Interviewer: What is the target?

Designer: A MerR family transcriptional regulator from Chromatiaceae, possibly just one domain of it. The site spans its N-terminal tail and nearby helices.

Interviewer: The binder is an antibody Fv, numbered sequentially along each chain.

The target reads: MPESFTNDALVTQPQLKRITGNVSDMTIWRWRRAGLLPEPTNIRGRNYWRARDVHAVLNRLMAQGAMAA

The starting design reads: VH: EVQLQESGPSLVKPSQTLSLTCSVTGDTEDIDYWNWIRKFPGNKLEYMGYISDDGDTYYSPSLKSRISITRDTSKNQHYLQLNSVTSEDTATYYCASTLPFFIYGLDYWGQGTTLTVSS VL: DIVMTQSHKFMSTSVGHRVSITCKASQDIGYYLAWYQQKPGQSPKLLIYWTAFRHTGVPDRFTGSGSGTDFTLTISNVQSEDLADYFCQQGYSSPHTFGGGTKLEIK

How do they meet?

Designer: VH loops cover the target's Q15, R18 and I19, while VL aromatics lie against its H55 to M62 stretch. All structures and outcomes here are computed, not measured. Each step alters the template, the best design so far.

Interviewer: What do VL Y32->H and Y92->R do?

Designer: Predicted binding is about the same, so the template stays. VL H32 gives up tyrosine's hydrogen bond to target H55, while VL R92 trades contacts with M1 and P2 for a backbone hydrogen bond to S4.

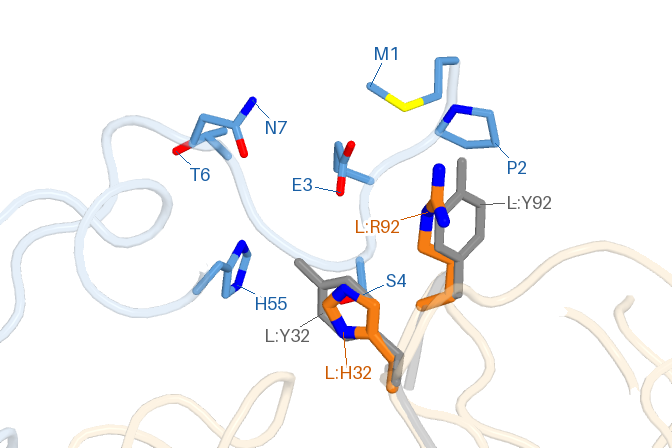
VL Y92->R and Y32->H near target M1 to S4 and H55, with old side chains gray, new ones orange and target residues blue. Here and below, any dashes link polar atoms that lie close in one sampled model; only those that persist from model to model count as bonds in the text.

Interviewer: And VH F101->Y and I103->V with VL Y31->R and F53->L?

Designer: They are predicted to destabilize the complex greatly. The old residues packed against target T6, A9, H55 and the patch around M62. The variant has no reliable placement, so lost packing is only a guess.

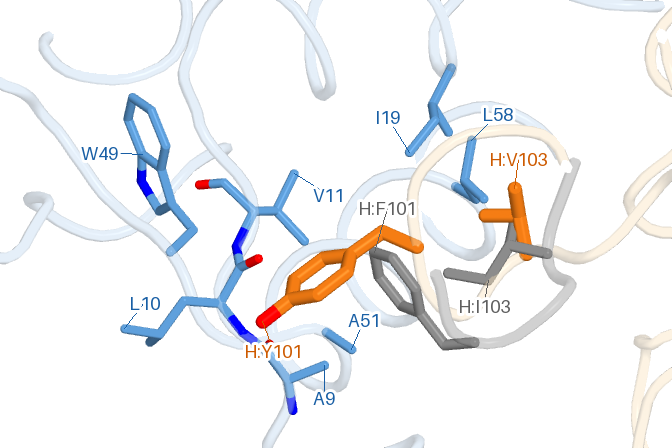
VH F101->Y and I103->V overlaid on the earlier pose, near target A9, I19 and A51.

Interviewer: How about VH I31->E with VL G30->D, Y32->H and S93->K?

Designer: This is a better predicted binder and becomes the template. VH position 31, previously without a lasting contact, now forms a salt bridge with target R18. That charge pairing plausibly drives the gain, since the VL swaps add no firm contact, but it isn't isolated.

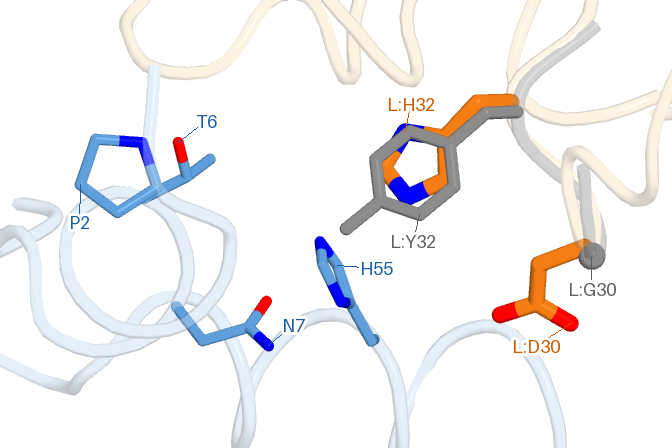
VL Y32->H and G30->D with target P2, T6, N7 and H55.

Interviewer: Next come VH T28->S, P100->G and Y104->H with VL Y92->R.

Designer: These are expected to help, and all carry forward. VL R92 turns packing against target E3 into a salt bridge, a possible reason, although this swap brought no net gain in the first step. VH H104 keeps I19, G100 gives up proline's contact with Q15 while L99 picks it up, and S28 stays clear.

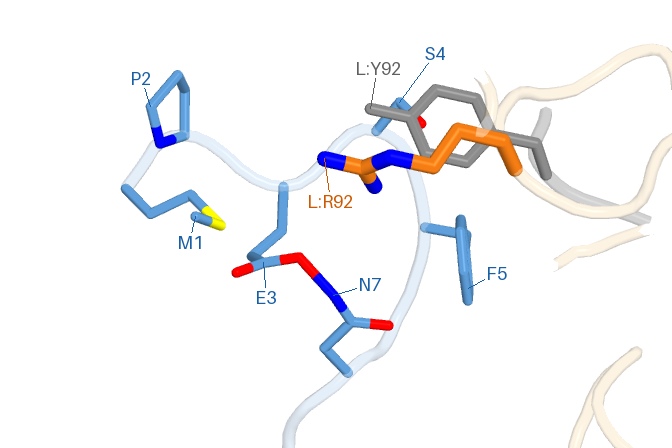
VL Y92->R beside target M1 to F5.

Interviewer: What about VH L99->Y with VL Y49->I, F53->L and G91->S?

Designer: The design is predicted to bind far worse, and its position is uncertain. VH L99 nestled against target Q15, R18 and I19, where tyrosine may be too bulky. Isoleucine also cannot make VL Y49's hydrogen bond to the I19 backbone.

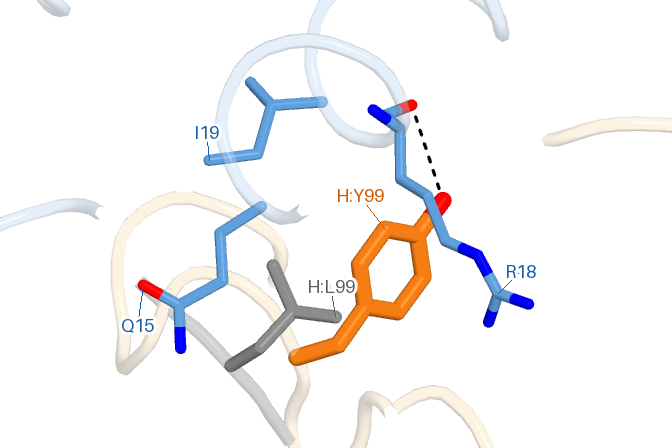
VH L99->Y with target Q15, R18 and I19.

Interviewer: Take VH E31->Y and D107->Q with VL Y31->F and R92->Q.

Designer: That is expected to hurt badly. The VH salt bridges to target R18 vanish, as does the VL bridge to E3, while VL F31 still rests on N59 and M62. Lost charge pairing seems the likeliest cause.

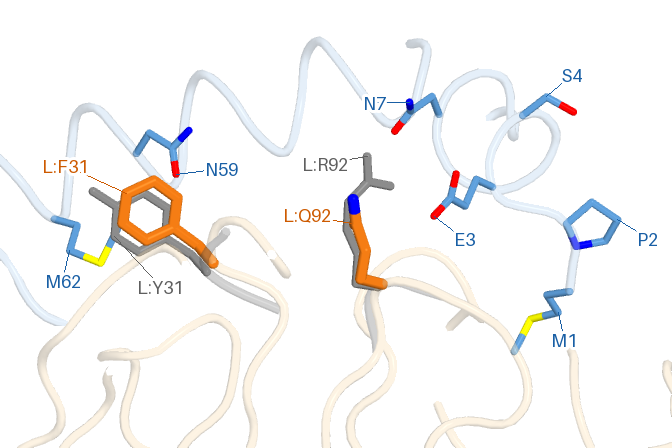
VL Y31->F and R92->Q with target E3, N59 and M62.

Interviewer: And VH D30->N and L99->Y with VL Y49->F and R92->K?

Designer: A much poorer predicted binder, with no dependable pose. VH D30 bonded to target Q15 through its backbone, and lysine keeps VL R92's charge. I suspect instead the bulk at VH 99 or the missing hydroxyl at VL 49, both beside target I19.

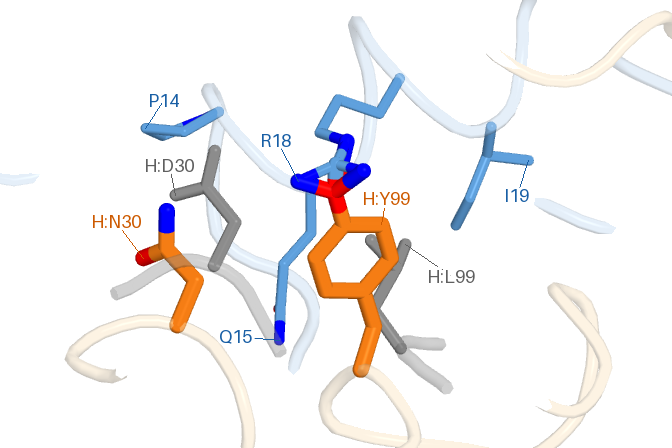
VH L99->Y and D30->N near target P14, Q15, R18 and I19.

Interviewer: What follows from VH F101->L and D107->A?

Designer: The complex is predicted to be strongly destabilized. VH F101 lay against target F5 and T6, and D107 paired with R18. No clear pose emerges, so losing the ring, the charge or both could be responsible.

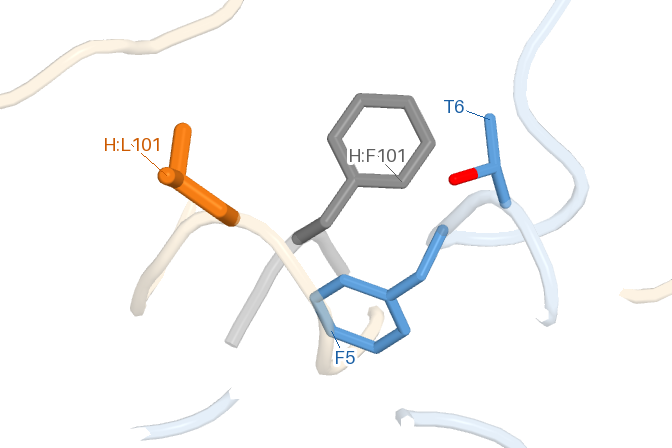
VH F101->L with target F5 and T6.

Interviewer: Suppose VH D107->T comes with VL T51->V.

Designer: Predicted binding is again far worse, with the arrangement unresolved. VL T51 only grazed target M62, so suspicion falls on VH T107, which cannot balance R18's charge.

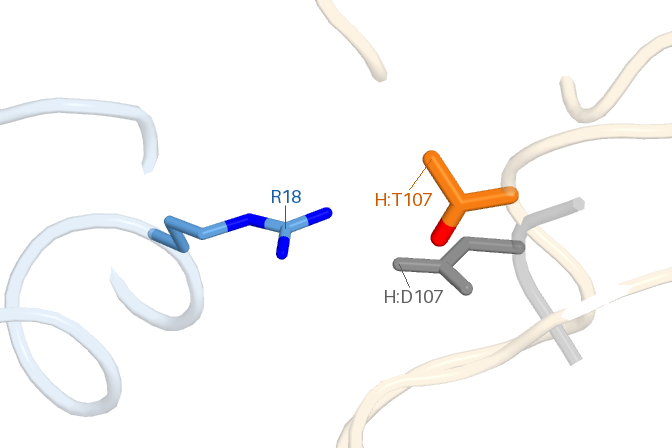
VH D107->T beside target R18.

Interviewer: How do VH Y108->E and VL Y31->F, F53->G and K93->I fare?

Designer: They are expected to hurt greatly, and the Fv finds no trustworthy placement. VH Y108 and VL K93 were marginal contacts, and phenylalanine at VL 31 has kept its packing before. Glycine removes the VL ring that covered target L58, L61 and M62, probably the costliest loss.

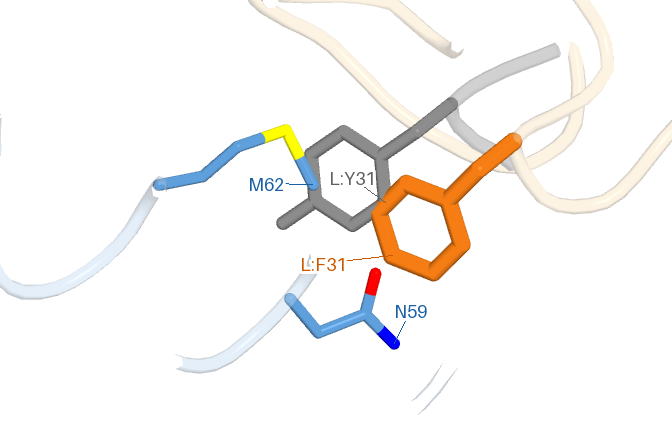
VL Y31->F with target N59 and M62.

Interviewer: Now VH L99->F and D107->T with VL Y49->A and F53->N.

Designer: This too is a far poorer predicted binder, its pose in doubt. The swaps replace partners of target R18, I19 and the hydrophobic L58 to M62 patch all at once, so blame can't be assigned.

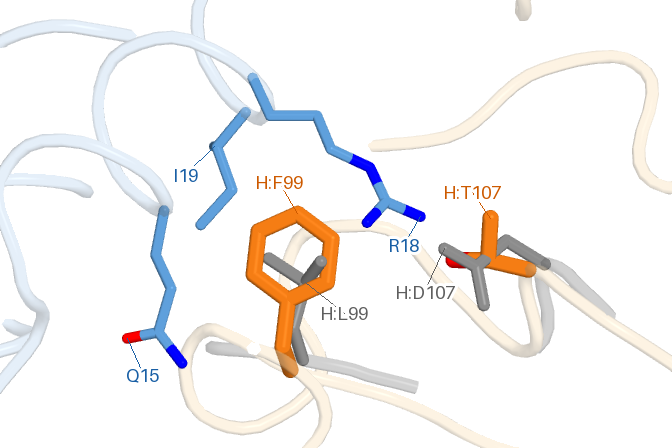
VH L99->F and D107->T overlaid on the earlier pose, with target Q15, R18 and I19.

Interviewer: What happens with VH Y50->L and S52->N?

Designer: The pair is predicted to stabilize the complex greatly, giving a new template. Neither old residue held the target steadily. Now both pack against target F5, and N52 hydrogen-bonds to S4. VH Y33 joins in on F5 and the S4 backbone, and VH D56 reaches P2. The smaller leucine may make room for F5 while asparagine secures the tail.

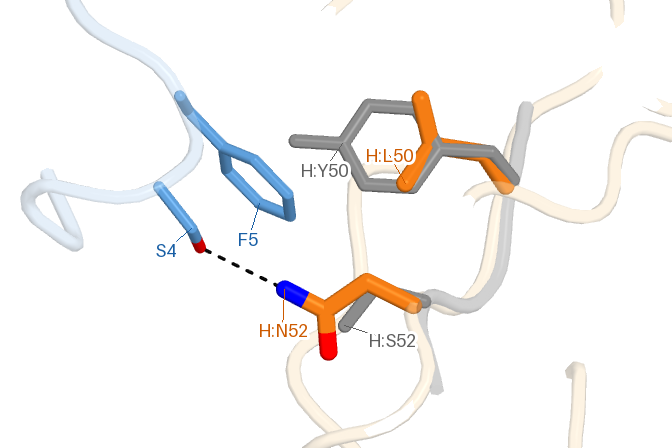
VH S52->N and Y50->L with target S4 and F5.

Interviewer: Then VH L50->M, F101->M and Y108->F with VL F53->Y?

Designer: Much worse binding is predicted, and the pose shifts. Both VH methionines leave target F5, one for M1 and the other for T6 and A9, and the hydrogen bonds to S4 disappear. VL Y53 bonds to the L58 backbone but loses L61 and M67. The looser hold on the tail may matter most.

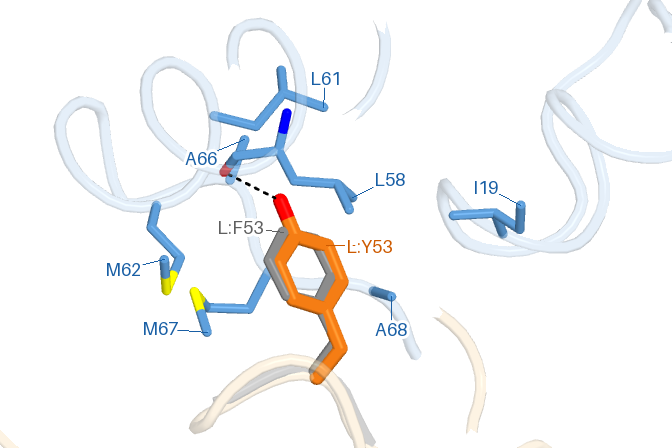
VL F53->Y with target L58, L61, M62 and M67.

Interviewer: What of VH E29->D, L50->Y, T98->S and L106->M?

Designer: They are predicted to destabilize the complex severely. Of these positions, only 50 touched the target. Tyrosine there merely brushes M1, and VH Y33 and N52 let go of the tail. That fits F5 needing leucine's space, though the other swaps could act indirectly.

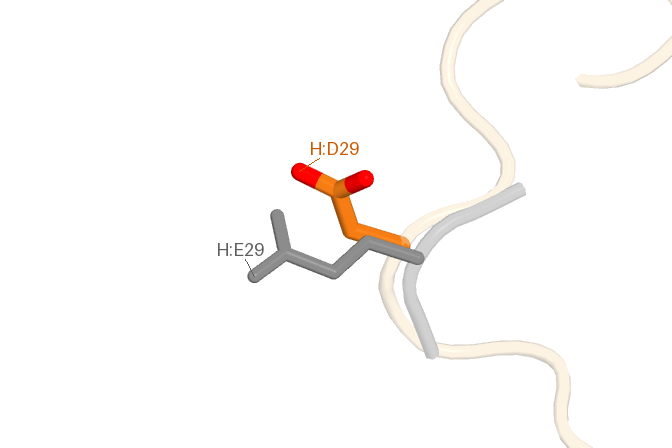
VH E29->D, with no target residue close enough to draw.

Interviewer: Consider VH D30->M, E31->D and Y33->N with VL W50->H.

Designer: The Fv is predicted to bind far worse, in a different pose. The VH swaps lose their holds on target Q15, R18, S4 and F5. VL H50 keeps M62 but not tryptophan's contacts with H55, L58 and N59. Smaller side chains may fall short, though the rearrangement obscures the cause.

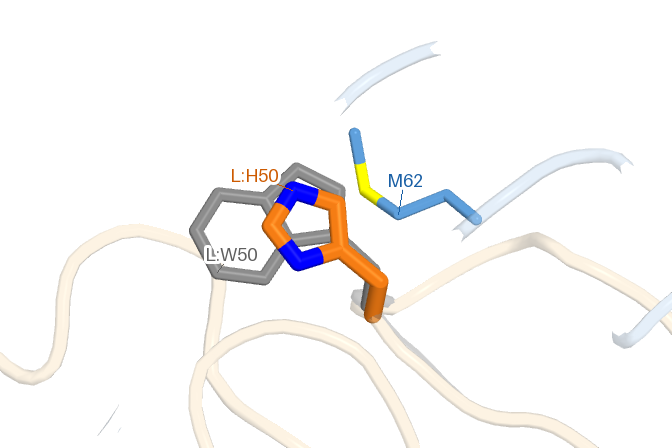
VL W50->H near target M62, with the old binder overlaid on the new pose.

Interviewer: And VH Y33->R, D107->P and Y108->F with VL Y31->H?

Designer: Those are expected to hurt a great deal, and the pose changes. VH R33 meets target G21 and V23 instead of S4 and F5, VH P107 drops the R18 bridge, and VL H31 leaves N59 and M62. Several anchors go together, so none can be singled out.

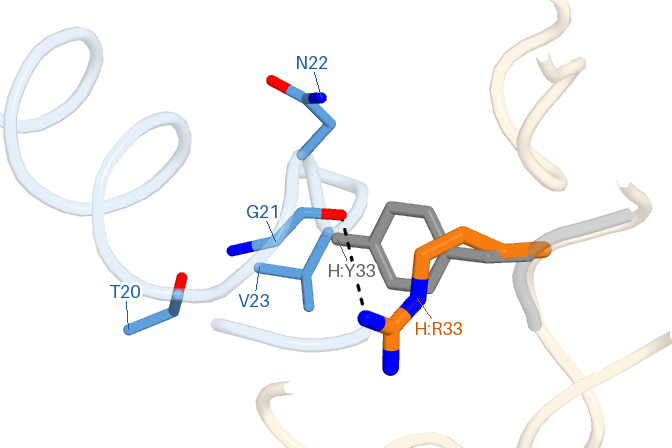
VH Y33->R near target T20 to V23, with the old binder overlaid on the new pose.

Interviewer: Which design comes out best?

Designer: The template formed by adding VH Y50->L and S52->N. It also carries VH T28->S, I31->E, P100->G and Y104->H, and VL G30->D, Y32->H, Y92->R and S93->K. It is predicted to bind far better than the start, with a confidently modelled interface.

Its sequence is: VH: EVQLQESGPSLVKPSQTLSLTCSVTGDSEDEDYWNWIRKFPGNKLEYMGLINDDGDTYYSPSLKSRISITRDTSKNQHYLQLNSVTSEDTATYYCASTLGFFIHGLDYWGQGTTLTVSS VL: DIVMTQSHKFMSTSVGHRVSITCKASQDIDYHLAWYQQKPGQSPKLLIYWTAFRHTGVPDRFTGSGSGTDFTLTISNVQSEDLADYFCQQGRKSPHTFGGGTKLEIK

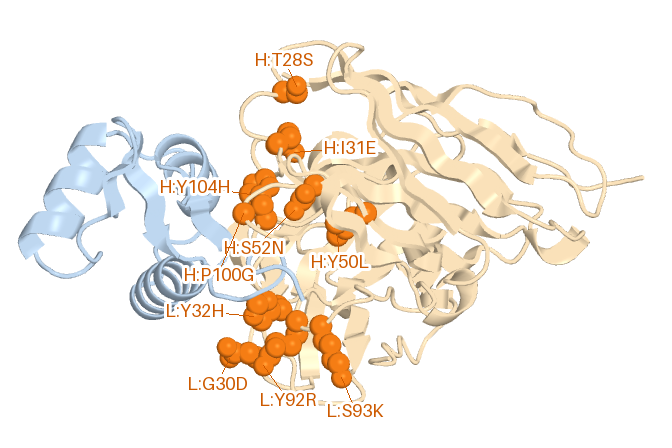
The final complex, target pale blue and binder pale orange, with changed side chains as orange spheres.

Interviewer: So what does this target want?

Designer: The predictions favor a hydrophobic cradle for target F5, built from VH L50, Y33, Y58 and F101, with VH N52 hydrogen-bonding to S4. They favor acids at VH 31 and 107 for R18, and hydrogen bonds from VH D30 and D32 to Q15. Target I19 suits compact VH L99 and I103, plus VL Y49's hydroxyl. The H55 to M62 helix suits aromatic VL Y31, W50 and F53.

They disfavor neutralizing VH D107, putting aromatics at VH 50 or 99, and shrinking the VL rings, though those warnings all rest on swaps made in combination.